The target was Meiotically Up-regulated Gene 113 (MUG113) protein from Pseudomonadota.

Target sequence: MKQSSMRSYNQYFHVYILSTEDGKMIKVGKANNTQRTRHLARMGYAGFKDWVHVATFPMCSDHAATALEAMLISRLASAEYRVPRISWENQLNGRKSYADECFRCDAYRAIQAALELSQVYFEHVVPQINTPRCDLSGAP

Starting nanobody (numbered sequentially, not by an antibody scheme): QVQLVESGGGLVRTGGSLRLSCAASGSDVDILLAKWYRQAPGLQREWIATILPGGRVEYASSVEGRFTGSRENEETVYLYLNNLEPEDTAVYYCEVVLFRSLKSYWGQGTQVTVSS

Computed backbone of the complex, before any changes:
């Protein structure tokens, strides 16, 4: 038990925001953002090779990260930042794929949405499900 | 102006089932999340379920396995009450948080009565 609790410092529970360098396109995701950003850029995800990391929101559990990600994606889609599904070709393996998690939204607005939704999560979800409390005030 | 209306309550025998509905009407009333509560006479209001985006639902232990929350569309959520017992007799309320405003709204409640 003690050994496993020391390894819990390896955070798997992050929501991240990536942006293209011109700031006109963002991507929302969950996972280890450092390795993910580099990998997505090398692949040419959604047709872009210039993905850069903009923000990370550490969460205290997988449930919390999943909830924030879902709320953020739904919020951005309903605010009409959604782009049509993007067909793209993976530059590492030549396979064709689609991207559905990209939004024509500047990173500042996406960060503000994530902060607001973190507050909604803390206010409406955490007290009800008896989940260990965590600080949702993470900064980019 | 946003209005939130619960419906579907009524009188039912032990072991019976009901479907409660919570519908938002007005401008920009897409629901981000919804919560169901109940309040029996003389008791504190009890949280029952939270319906999150993406079809995810969290339940209080007292109702897990018997009640099912779901989203019909952007403006309406349901709570399915199965295997009802007299202890489930209460006024059932929904609270929603809307996508645009991020404000919460409450309905006036719908009565569920479970007879022996």

All structures and binding effects were predicted from modelled interfaces, and none was measured.

Round 1 mutated binder Leu32 to Phe and Leu52 to Phe: predicted binding deteriorated sharply versus the starting design. Leu32 in CDR1 had packed against target Met71, while Leu52 in CDR2 had only grazed target Val125. The variant could not be docked reliably. Either ring may have been too bulky, and the starting design remained the incumbent.

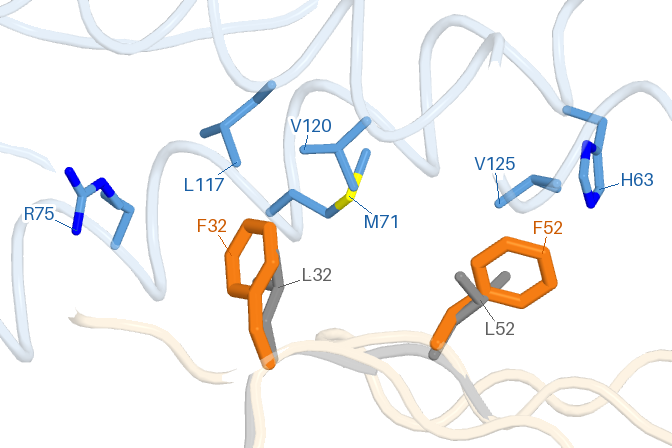
Leu32 to Phe and Leu52 to Phe on the earlier pose near target Met71 and Val125, with old side chains gray, new ones orange and target residues blue. Here and below, any dashes link polar atoms that lie close in one sampled model; the description keeps to bonds found in a majority of the models.

When Arg100 to His was introduced in round 2, the complex was predicted to be about as tight as before. This CDR3 arginine had brushed target Arg75 and Ser78, and histidine brushed only Arg75. The position seemed peripheral, and the mutation was not kept.

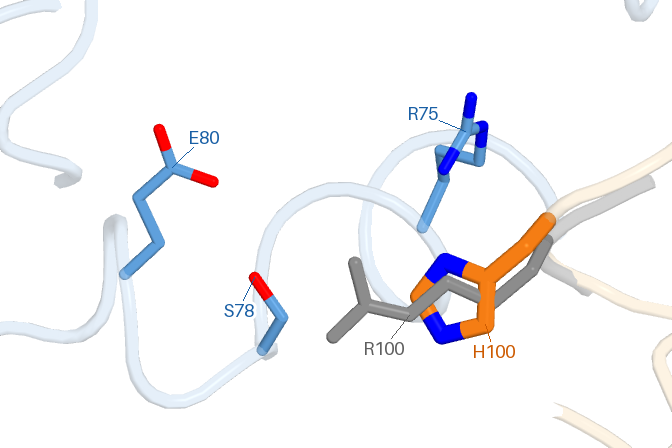
Arg100 to His near target Arg75, Ser78 and Glu80.

With Lys35 to Glu and Glu58 to Tyr present in round 3, the binder's predicted hold was essentially unchanged. The pose, however, shifted. Lys35 in CDR1 had hydrogen-bonded to the target His124 backbone and packed against His124 and Gln128, whereas Glu35 bonded to and lay against target Tyr121. In CDR2, position 58 exchanged target His63 and Ile129 for Thr66. Binder Leu33, Trp47 and Val97 left target His124 and Gln128, with Leu33 moving to Ala67 and Met71, and Trp47 to His63. Gains and losses apparently balanced, and neither mutation was adopted.

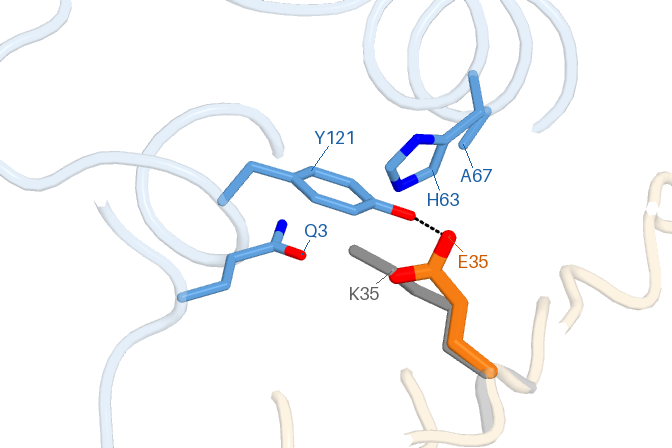
Lys35 to Glu near target His63, Ala67 and Tyr121, with the old binder superposed on the new pose.

For Leu102 to Arg with Ser104 to Gly, in round 4, predicted affinity showed a steep decline from the incumbent. In CDR3, Leu102 had rested on target Glu116 and Val120, and Ser104 had lightly touched target His124. No dependable pose emerged. A charge beside Val120 or a more flexible loop could have been responsible, and both mutations were dropped.

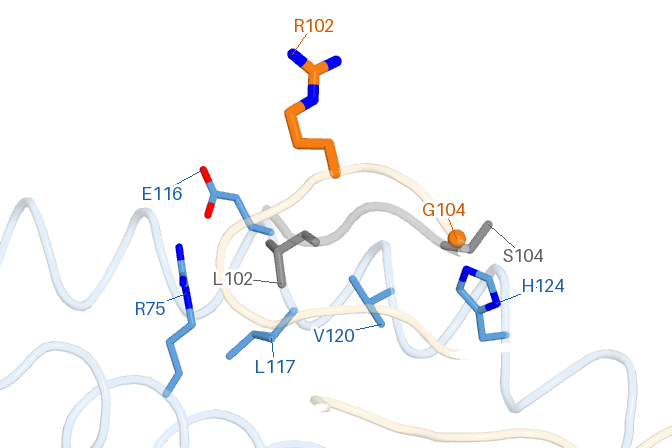
Leu102 to Arg and Ser104 to Gly on the earlier pose near target Glu116, Val120 and His124.

The round 5 variant, Glu58 to Tyr alone, was predicted to bind the target better. Glutamate had hydrogen-bonded to target His63 and packed against His63 and Ile129. Tyrosine gave up that bond and lay against Val125 and Ile129, aliphatic side chains that probably suited a ring better than a carboxylate. This variant became the incumbent, and the comparison with round 3 suggested that Glu35 had offset the benefit.

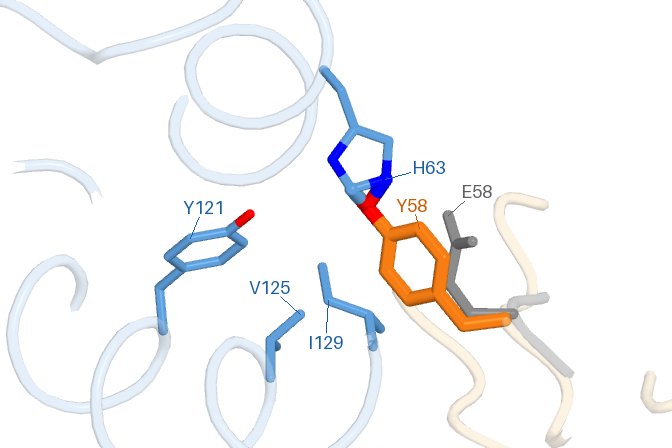
Glu58 to Tyr near target His63, Val125 and Ile129.

With Asp30 to Asn in place in round 6, the binder appeared to match the incumbent in predicted affinity. Neither side chain at this CDR1 position made a persistent contact, consistent with its charge mattering little. The incumbent stood.

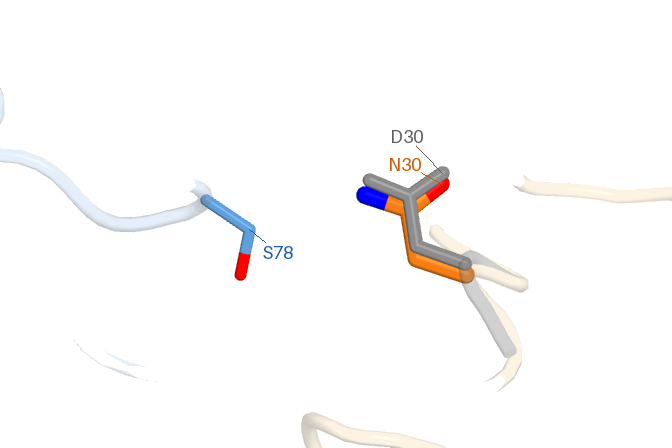
Asp30 to Asn with target Ser78.

Round 7 mutated Leu33 to Ile and Pro53 to Ile: predicted binding fell far below the incumbent's. Leu33 in CDR1 had packed against target His124, and Pro53 in CDR2 against target Ala70, Met71 and Ser74. The variant had no trustworthy pose and was discarded. Branching near the backbone may have disturbed either fit, or the loop may have needed proline's rigidity.

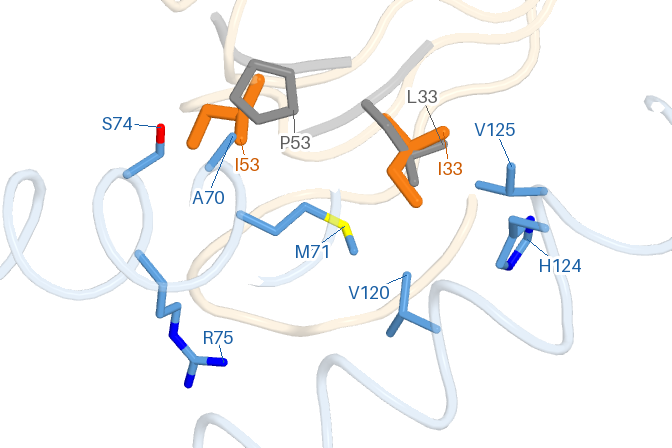
Leu33 to Ile and Pro53 to Ile on the earlier pose near target Ala70, Met71, Ser74 and His124.

When Asp30 to Asn and Phe99 to Leu were introduced in round 8, the predicted complex was much tighter. Asn30 again had no lasting contact. In CDR3, Leu99 kept the packing on target Ser74 and Arg75 but lacked the backbone hydrogen bond that Phe99 had made to Arg75. Binder Lys35 also lost its bond to target His124. Since Asn30 alone had been neutral, leucine was the likely cause, perhaps through a better fit, although the contacts did not explain the gain. Both mutations joined Tyr58 in the new incumbent.

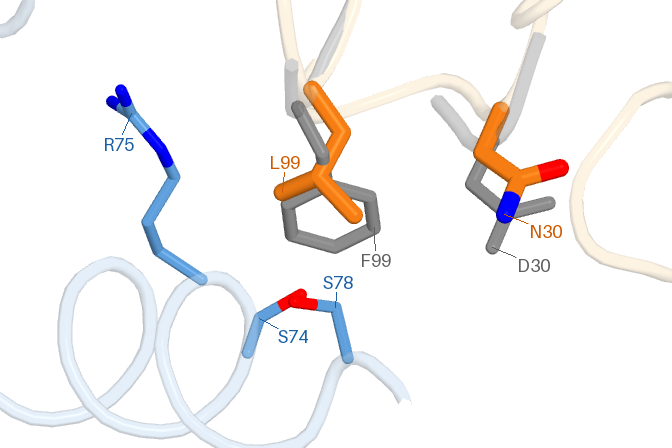
Phe99 to Leu and Asp30 to Asn with target Ser74, Arg75 and Ser78.

With Leu33 to Phe present in round 9, the binder's predicted hold loosened greatly. The ring kept leucine's contact with target His124 and added Val120, but binder Leu102 lost target Glu116. The extra bulk may have crowded the neighbouring CDR3 packing, so Leu33 was retained.

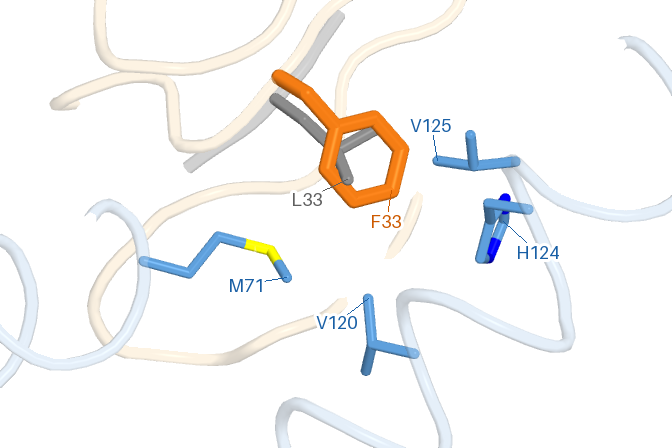
Leu33 to Phe near target Met71, Val120 and His124.

For Leu99 to Asn with Leu102 to Ala, in round 10, predicted affinity showed a large decline. Asn99 traded packing on target Ser74 and Arg75 for a hydrogen bond to Ser78. Leu102 had by then covered target Arg75, Glu116, Leu117 and Val120, whereas alanine scarcely reached Glu116 and Val120. Elsewhere, binder Leu52 gained target Ala67, and binder Lys35 lost a hydrogen bond to target Gln128. The new contacts apparently could not replace the nonpolar packing of two leucines, and the incumbent stood.

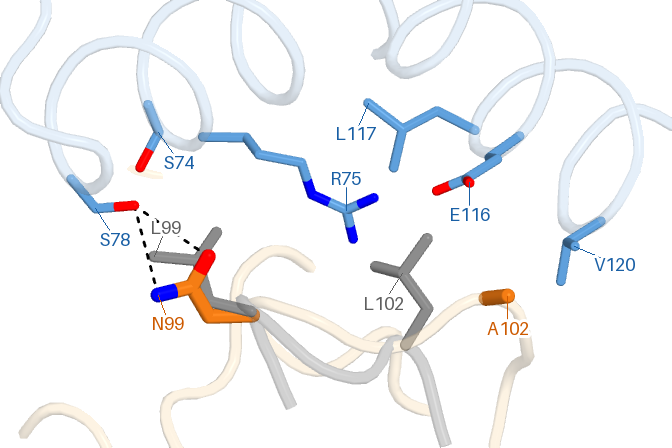
Leu99 to Asn and Leu102 to Ala near target Ser74, Arg75, Ser78, Glu116, Leu117 and Val120.

The round 11 variant, Leu32 to Tyr, was predicted to bind far worse. Leucine had sat against target Met71, and tyrosine yielded no reliable pose. Together with round 1, this suggested too little room for an aromatic ring, and Leu32 stayed.

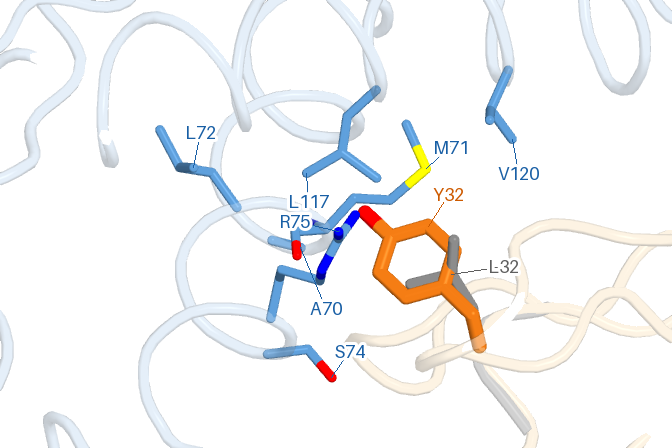
Leu32 to Tyr on the earlier pose near target Ala70, Met71 and Ser74.

With Val97 to Pro in place in round 12, the binder was predicted to underperform the incumbent by a wide margin. Valine, at the base of CDR3, had packed against target His124. The variant could not be placed with confidence and was rejected. Proline lacks a backbone amide hydrogen and may have distorted the strand supporting the loop.

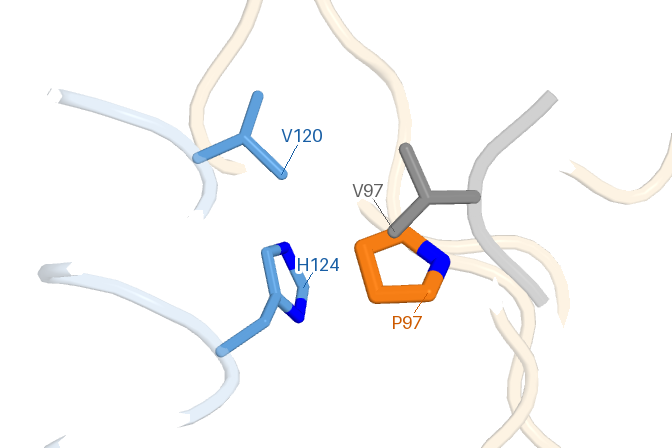
Val97 to Pro on the earlier pose near target Val120 and His124.

Round 13 mutated Arg56 to Asn and Arg100 to Gln: predicted binding held steady. Arg56 in CDR2 had bonded to target His63 in the starting design but had no stable contact in the incumbent, and Asn56 only skimmed target Thr66. Gln100 brushed target Arg75 much as arginine had, and binder Lys35 regained its bond to target His124. Both mutated positions seemed marginal, and neither change was kept.

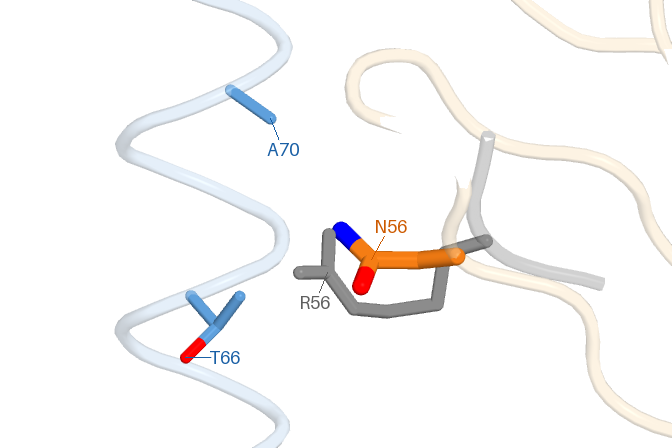
Arg56 to Asn near target Thr66 and Ala70.

When Pro53 to His was introduced in round 14, the predicted complex was much weaker. Proline's compact seat on target Ala70, Met71 and Ser74 gave way to no credible pose. As with isoleucine in round 7, a larger side chain or a less constrained backbone may have spoiled the fit. Pro53 was retained.

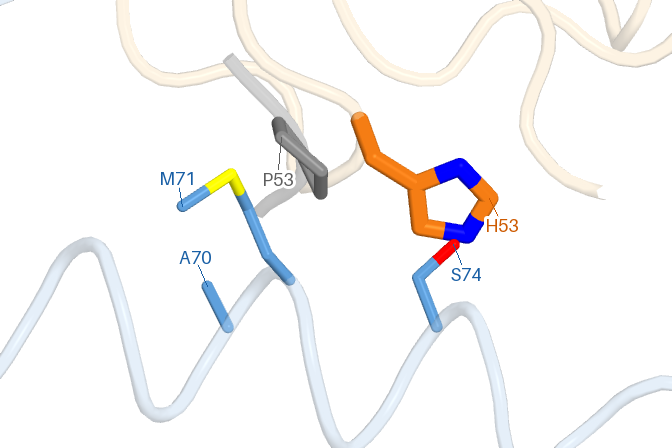
Pro53 to His on the earlier pose near target Ala70, Met71 and Ser74.

With Arg100 to Leu and Leu102 to Tyr present in round 15, the binder's predicted hold loosened severely. Arg100 had only grazed target Arg75, while Leu102 had nestled among Arg75, Glu116, Leu117 and Val120. No reliable pose was obtained, and the incumbent stood. Since position 100 had tolerated other changes, the bulky tyrosine was the likelier cause, though it was not tested alone.

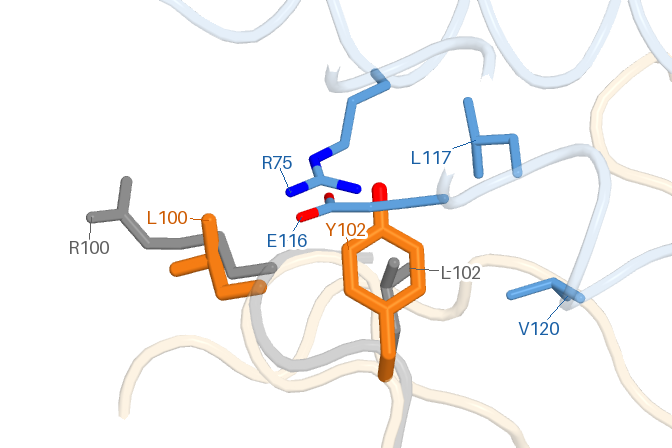
Leu102 to Tyr and Arg100 to Leu on the earlier pose near target Arg75, Glu116, Leu117 and Val120.

For Leu99 to Gly, in round 16, predicted affinity showed a steep decline from the incumbent. Glycine removed the side chain that had packed against target Ser74 and Arg75, and the variant had no dependable pose. Lost packing and a floppier CDR3 were both plausible causes, and Leu99 stayed.

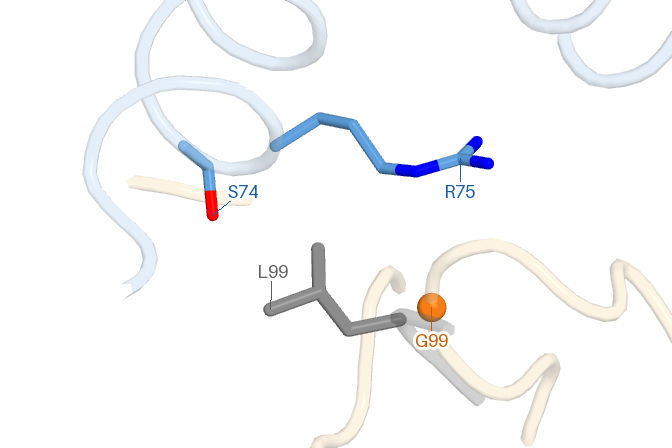
Leu99 to Gly on the earlier pose near target Ser74 and Arg75.

The best design overall was the round 8 variant, carrying Asp30 to Asn, Glu58 to Tyr and Phe99 to Leu. It was predicted to bind far better than the starting design, with moderate confidence in its modelled interface.

Final nanobody: QVQLVESGGGLVRTGGSLRLSCAASGSDVNILLAKWYRQAPGLQREWIATILPGGRVYYASSVEGRFTGSRENEETVYLYLNNLEPEDTAVYYCEVVLLRSLKSYWGQGTQVTVSS

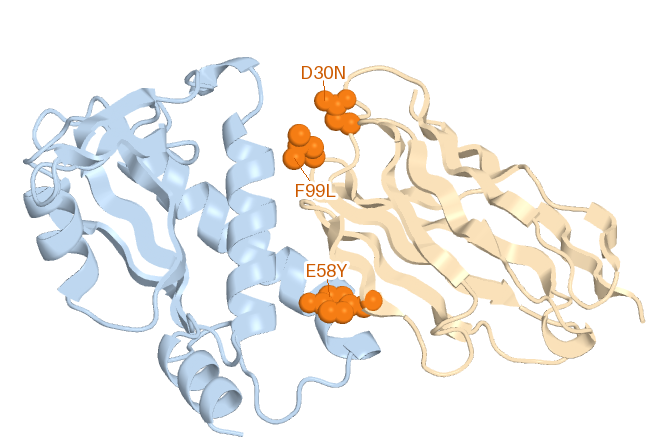
The whole final complex, with the target pale blue, the binder pale orange and side chains differing from the start as orange spheres.

The predictions favored compact, mostly nonpolar packing against the target's helices. On one side, binder Leu32 and Pro53 covered target Ala70, Met71 and Ser74, while Leu99 lay on Ser74 and Arg75 and was preferred to phenylalanine. Binder Leu102 bridged target Arg75 to Glu116, Leu117 and Val120, although it was never mutated alone. Binder Leu33, Lys35 and Val97 gathered around target His124, with Lys35 offering hydrogen bonds to its backbone and to Gln128, which framework Trp47 also contacted. At position 58, tyrosine against target Val125 and Ile129 was preferred to glutamate.

The predictions disfavored aromatic rings at binder positions 32, 33 and 53, proline at 97 and glycine at 99, and every variant that replaced Leu102 fared much worse. Positions 30, 56 and 100 tolerated the polar substitutions tried. Overall, side chains of the right size and shape appeared to matter more than additional hydrogen bonds.